Point mutants of a minibinder against a GAD-related domain-containing protein from Eubacteriales

Target, the GAD-related domain-containing protein: MNTVALQDFQSYAKVNDNVINKFKNKISKTLLKIWQNYGLGTFMNGYIKVINPDDYQSIIDNTYFPYKDAVPIFVTAFGDIITLESGEYISIMYFRYGKCELMLKDFDFF

Starting minibinder: SKIDYSELLSLTKEEKIEVGRIAIEILKKAGKISDEEAKEKLEKVKKNPDSMRGIVLEVLALLLNEN

Modelled complex:
């Protein structure tokens, strides 16, 4: 795991065992290590926030198509919601601009 | 401490450029781009600060896609 991005991490909570057990088979091993070693918090000068997926799942379920199994894992200070799909693929919802299509297509074709 | 989303959605040009600089340095330190590529990316971010978003996503992909 490349920890350079996490060197300024500021934790505000631990990820409790209930959340870990619920999501451990739906997220990457790298995110699981981030949850276990760092917790919920911010990095990249506060621009990226590691969030509890349960707090954001209803937004994803009501607005996020076609990726029905997406797990929300990060949010940005600009209001973007970043999801992990099938444990491997990264997608982004630009919530403030209503333009999830452009960036999702870009990352979906990586 | 909780982050108020309404306050965090109002980034200045200077804040966007700084986030871009941090993301570019992460890619460089991770060996993904050269010093010359980093300079080119930074110049693009200075001209169009919103372009930092794509660089941040490159960092997140690097962070999350390790086996």
């Amino acid at each position: 795991m490349n920890t350079v991005a996490l060197q300024d991490f500021q934790s505000y909570a631990k990820v409790n065992d209930n959340v870990i057990n619920k999501f451990k088979n739906k997220i990457s091993k790298t995110l699981l290590k981030i949850w276990q070693n760092y917790g919920l918090g911010t990095f990249m000068n506060g621009y990226i926030k590691v969030i509890n997926p349960d707090d954001y799942q209803s937004i994803i379920d009501n607005t996020y198509f076609p990726y029905k199994d997406a797990v929300p894992i990060f949010v940005t200070a600009f209001g973007d919601i970043i999801t992990l799909e099938s444990g491997e693929y990264i997608s982004i919802m630009y919530f403030r601009y209503g333009k999830c299509e452009l960036m999702l297509k870009d990352f979906d074709f990586f | 401490s909780k982050i108020d989303y309404s306050e965090l959605l109002s980034l200045t040009k200077e804040e966007k450029i700084e986030v871009g600089r941090i993301a570019i340095e992460i890619l460089k330190k991770a060996g993904k781009i050269s010093d010359e590529e980093a300079k080119e990316k930074l110049e693009k971010v200075k001209k169009n600060p919103d372009s930092m978003r794509g660089i941040v996503l490159e960092v997140l992909a690097l962070l999350l896609n390790e086996n």

All structures and binding outcomes described here came from computational prediction, and none was measured.

Mutant 1. A61S replaced an alanine in binder helix 3 that only grazed target I90. Predicted binding was unchanged. The serine made no lasting contact with the target, so its hydroxyl probably had nothing to add at this peripheral site. The starting design remained the parent sequence.

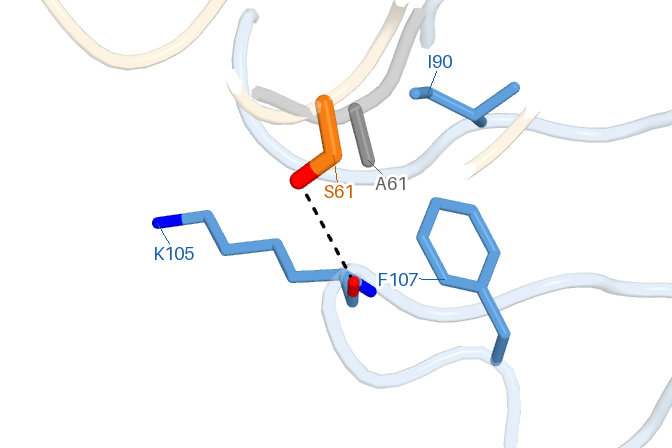
Binder mutation A61S, with the old side chain in gray, the new one in orange, and target I90, K105 and F107 in blue. The close-ups each come from a single predicted structure, whose polar contacts are dashed; a bond that most other predictions lack is treated as absent in the text.

Mutant 2. S1K put a lysine at the binder's N-terminus, where the serine had no stable contact with the target. Predicted affinity stayed about the same, and the mutation was not kept. The lysine also found no partner. At the other end of the binder, E66 lost its packing and hydrogen bond with target M1, apparently at little cost.

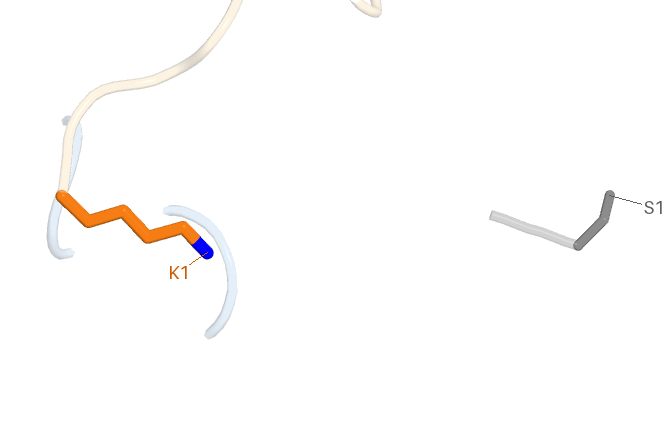
Binder mutation S1K, with the old binder superimposed on the new pose and no target residue near enough to show.

Mutant 3. E66S shortened a glutamate in the binder's C-terminal loop. It had rested against target M1, hydrogen-bonded to the backbone of target M1 and N2, and bonded to target T30 through its own backbone. There was no appreciable change in predicted binding, and the parent sequence was retained. The serine only brushed those three residues, which suggested that the glutamate's bonds contributed little, as is common for polar contacts that compete with water.

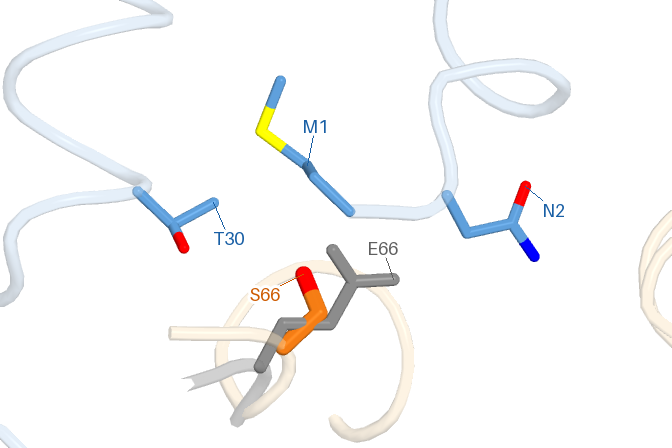
Binder mutation E66S beside target M1, N2 and T30.

Mutant 4. I22L exchanged an isoleucine in binder helix 1, which lay against target N45, for its isomer. Predicted affinity was higher. The leucine packed against target M44. Moving the branch point one carbon outward probably let the side chain fit against the methionine, a better partner for a hydrocarbon than the polar asparagine. I22L was carried forward into the parent sequence.

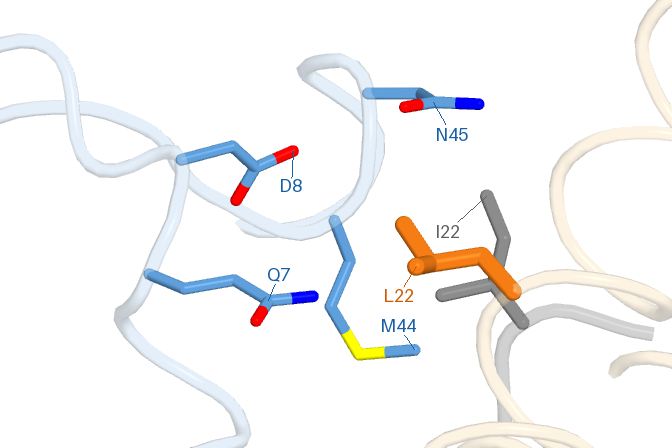
Binder mutation I22L with target Q7, D8, M44 and N45.

Mutant 5. I26Q placed an amide one turn further along binder helix 1, at an isoleucine that contacted target V4, A5 and M44. Predicted binding was sharply reduced, and the mutation was dropped. The glutamine still touched V4 and formed a hydrogen bond to the backbone of A5, but it no longer packed against M44. The new bond seemed a poor trade for hydrophobic cover of this nonpolar patch.

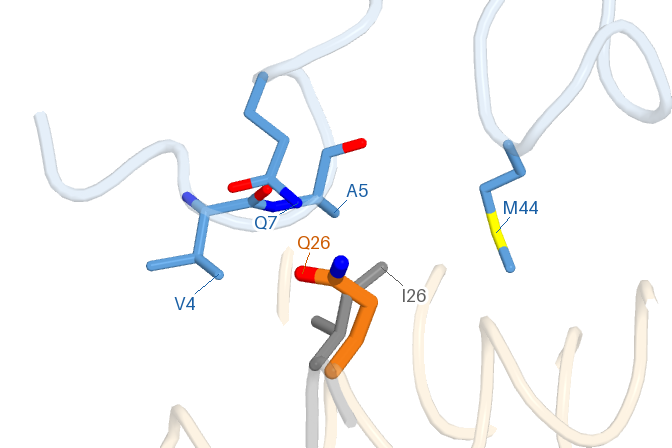
Binder mutation I26Q among target V4, A5, Q7 and M44.

Mutant 6. L62D introduced a negative charge into binder helix 3, at a leucine that made only glancing contact with target N2. Predicted binding was greatly improved. The aspartate touched N2 just as lightly, but the binder shifted on the target. Binder V19 now packed against target F78, binder A30 met target V4, and binder R53 hydrogen-bonded to the F78 backbone. In exchange, binder I3 left target Y56 and I59, and binder L11 left target Y47. The aspartate's own contacts did not explain the gain, which may have come from the new seating. The parent sequence became I22L/L62D.

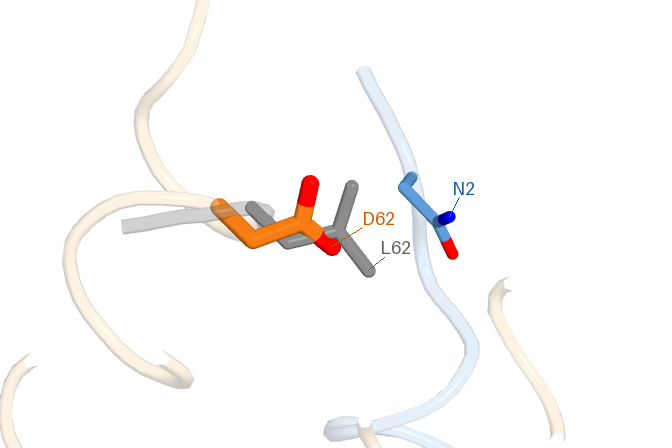
Binder mutation L62D next to target N2.

Mutant 7. R53P replaced an arginine in binder helix 3 that formed a salt bridge with target D80, hydrogen-bonded to the backbone of target F78, and lay against target F78 and M93. Predicted affinity was lower, so the arginine stayed. The proline only skimmed target Y47 and F78, and the pose moved, separating binder L60 from target I82. Losing the arginine's charge and reach was the likely cause, and proline may also have strained the helix.

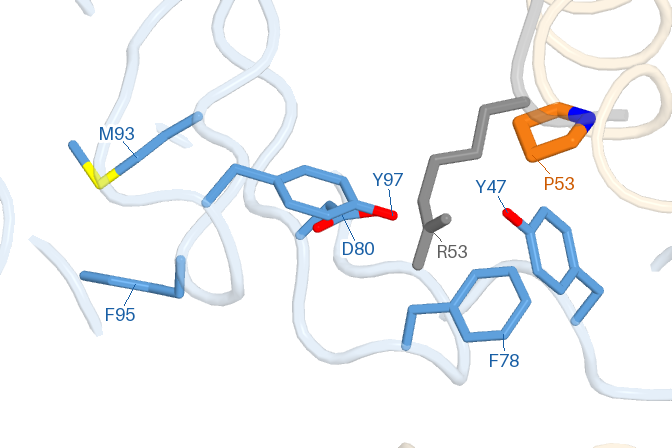
Binder mutation R53P with surrounding target residues, including Y47, F78, D80 and M93.

Mutant 8. L64R changed a leucine near the end of binder helix 3 that sat against the rings of target F74 and Y89. The mutation was expected to reduce affinity severely and was set aside. The arginine kept Y89 but lost F74, and in the altered pose binder L63 lost target I34. New contacts, including a hydrogen bond from binder D62 to target N2, did not compensate. This aromatic surface probably suited a compact hydrophobic residue much better than a long, charged one.

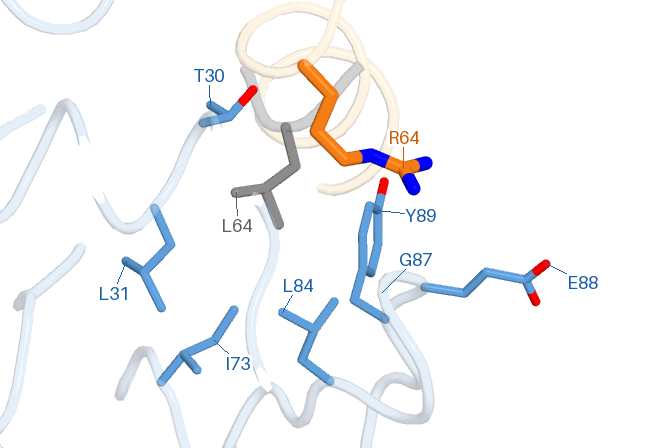
Binder mutation L64R with nearby target residues, including T30, L31, I73, L84 and Y89.

Mutant 9. L11M altered a binder loop leucine that leaned on target F78. Predicted binding was reduced, and the parent sequence kept its leucine. The methionine reached both target Y47 and F78, but the binder moved and gave up the three contacts that its V19, A30 and R53 had gained with L62D. The longer side chain may have favored a poorer seating, despite new packing by binder I3, K16 and M52.

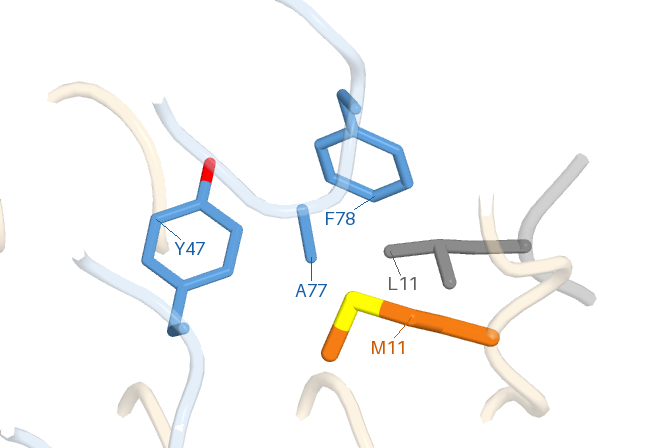
Binder mutation L11M beside target Y47, A77 and F78.

Mutant 10. M52D substituted aspartate for a methionine in binder helix 3 that also contacted target F78. Predicted affinity was much lower, and the mutation was not adopted. The aspartate still lay against F78, but neighboring binder R53 lost both its packing and its hydrogen bond with that residue. A carboxylate is costly to shield from water against a phenyl ring, and here it probably disturbed the arginine as well.

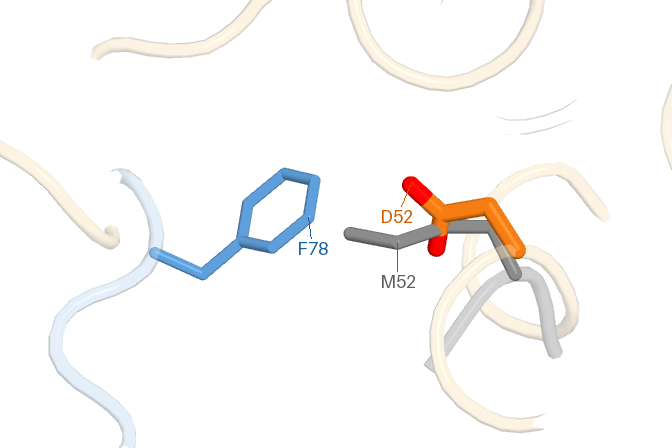
Binder mutation M52D next to target F78.

Mutant 11. A61D placed an aspartate at the binder helix 3 alanine, which had no persistent target contact in the current parent sequence. Predicted binding was essentially unchanged, and the alanine was retained. The aspartate made only marginal contact with target K105, presumably too little for the opposite charges to matter. As with serine, the position appeared tolerant because it was scarcely part of the interface.

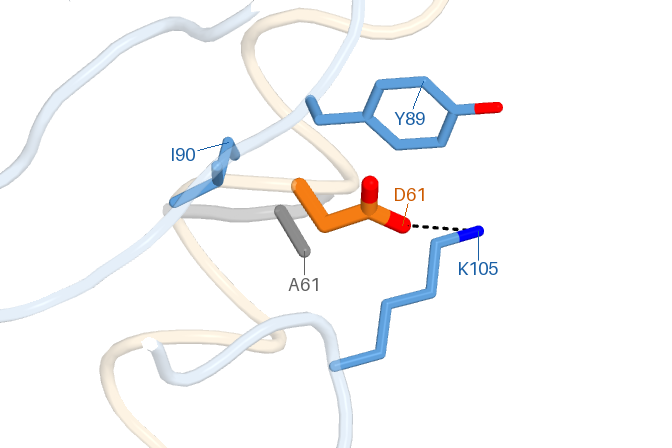
Binder mutation A61D with target Y89, I90 and K105.

Mutant 12. R53F put an aromatic ring in place of the binder arginine that engaged target F78, D80 and M93. This mutation was expected to reduce affinity and was not kept. The phenylalanine made only faint contact with target D80, Y94 and R96, while a change in pose moved binder L60 from target I82 to I48. Like proline, it could supply neither the salt bridge nor the side-chain hydrogen bond, and bulk alone seemed no substitute.

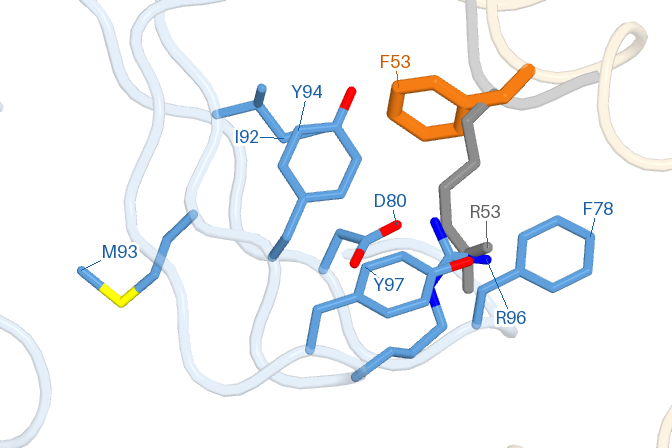
Binder mutation R53F with nearby target residues, including F78, D80, M93, Y94 and R96.

Mutant 13. I26E brought a carboxylate to the binder helix 1 isoleucine, which now packed against target A5 and M44. Predicted affinity fell steeply, and the parent sequence stood. The glutamate contacted target V4 and A5 and hydrogen-bonded to the A5 backbone, but lost M44. The binder also shifted and shed the contacts gained with L62D. Glutamine had fared similarly, so polarity and lost hydrophobic packing were a likelier explanation than charge alone.

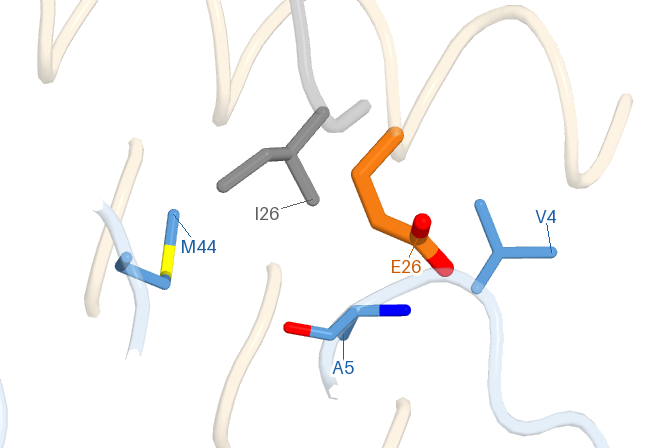
Binder mutation I26E among target V4, A5 and M44.

Mutant 14. R53Q gave the binder a neutral, polar side chain where arginine had paired with target D80 and contacted target F78 and M93. Predicted binding was strongly reduced, and the mutation was discarded. The glutamine packed against F78 and hydrogen-bonded to target R96, but lacked the salt bridge and the bond to the F78 backbone. As the pose moved, binder V19, A30 and L60 each lost a contact. All three replacements pointed to a need for arginine's particular interactions, although the contacts did not show why glutamine cost the most.

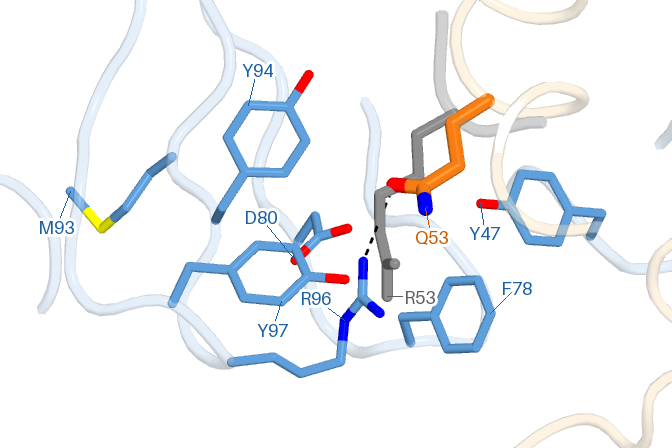
Binder mutation R53Q with surrounding target residues, including F78, D80, M93 and R96.

Mutant 15. L8Q replaced a binder loop leucine that rested on target G79. Predicted affinity was about level with that of the parent sequence, which was left as it was. The glutamine had no consistent target contact, and the binder settled into a pose in which its E66 touched target K29. The leucine's contact with a glycine probably buried too little surface to matter much.

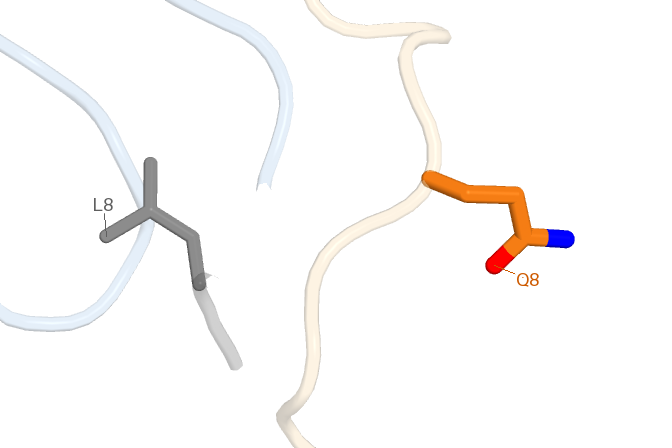
Binder mutation L8Q, with the old binder overlaid on the new pose and no target residue within drawing range.

Mutant 16. L63R changed a leucine in binder helix 3 that nestled among target L6, I34 and F43. Predicted affinity was far lower, and the leucine was kept. The mutant could not be placed reliably on the target, so no contacts could be assigned to the arginine. The leucine's wholly nonpolar partners suggested that a large, charged group was hard to accommodate there.

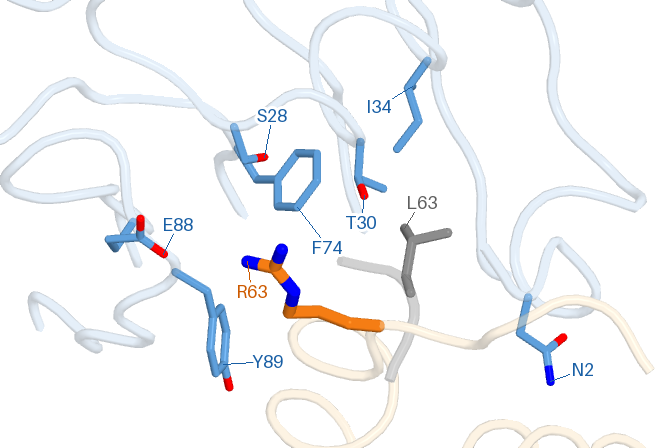
Binder mutation L63R, overlaid on the pose of the parent sequence, with target residues including N2, T30, I34 and F74.

Mutant 17. S10K lengthened a binder loop serine that made no sustained contact with the target. Predicted binding was unchanged, and the mutation was not carried forward. The lysine lay against target R96, which brought two positive charges close together. The added packing and the repulsion may have offset each other, or both may have been weak.

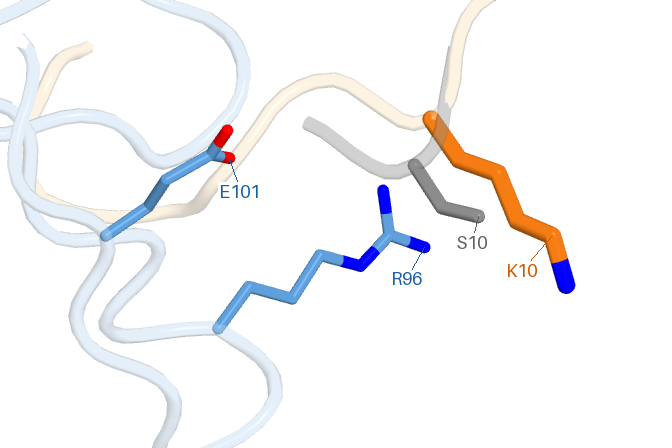
Binder mutation S10K near target R96 and E101.

The best design of the series was I22L/L62D, with a confidently modelled interface and much higher predicted affinity than the starting minibinder.

Its sequence: SKIDYSELLSLTKEEKIEVGRLAIEILKKAGKISDEEAKEKLEKVKKNPDSMRGIVLEVLADLLNEN

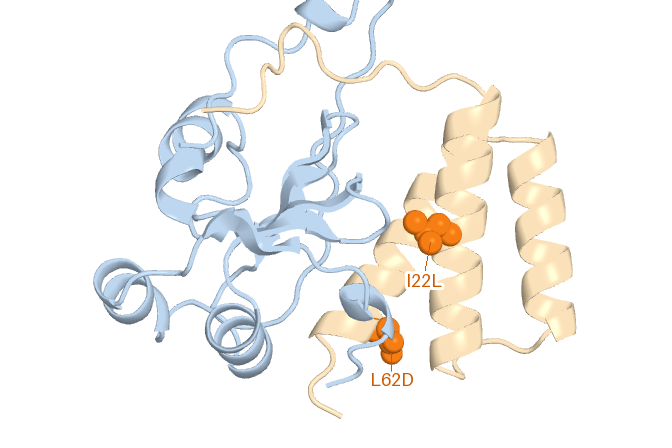
The whole final complex, with the target in pale blue, the binder in pale orange, and the side chains of binder L22 and D62 as orange spheres.

Taken together, the predictions favored a binder that covered the target's nonpolar surfaces with hydrophobic side chains from two helices. On binder helix 1, they preferred leucine at 22 and isoleucine at 26, both against target M44. On binder helix 3, they preferred leucine at 63, against target L6, I34 and F43, and leucine at 64, against target F74 and Y89. Binder L60 packed alongside these on target F43, F74 and I82, but was never mutated. Around target F78, the favored binder residues were leucine at 11, methionine at 52 and arginine at 53, which also paired with target D80. At binder position 62, which hardly met the target, aspartate was strongly preferred to leucine, possibly through its effect on the pose.

The predictions disfavored the polar or charged replacements tried at binder positions 26, 52, 63 and 64, even where a hydrogen bond was gained. They also went against every replacement of binder R53, and against methionine at binder position 11. Binder positions 1, 8, 10, 61 and 66 accepted the polar or charged residues tested with little change in predicted affinity.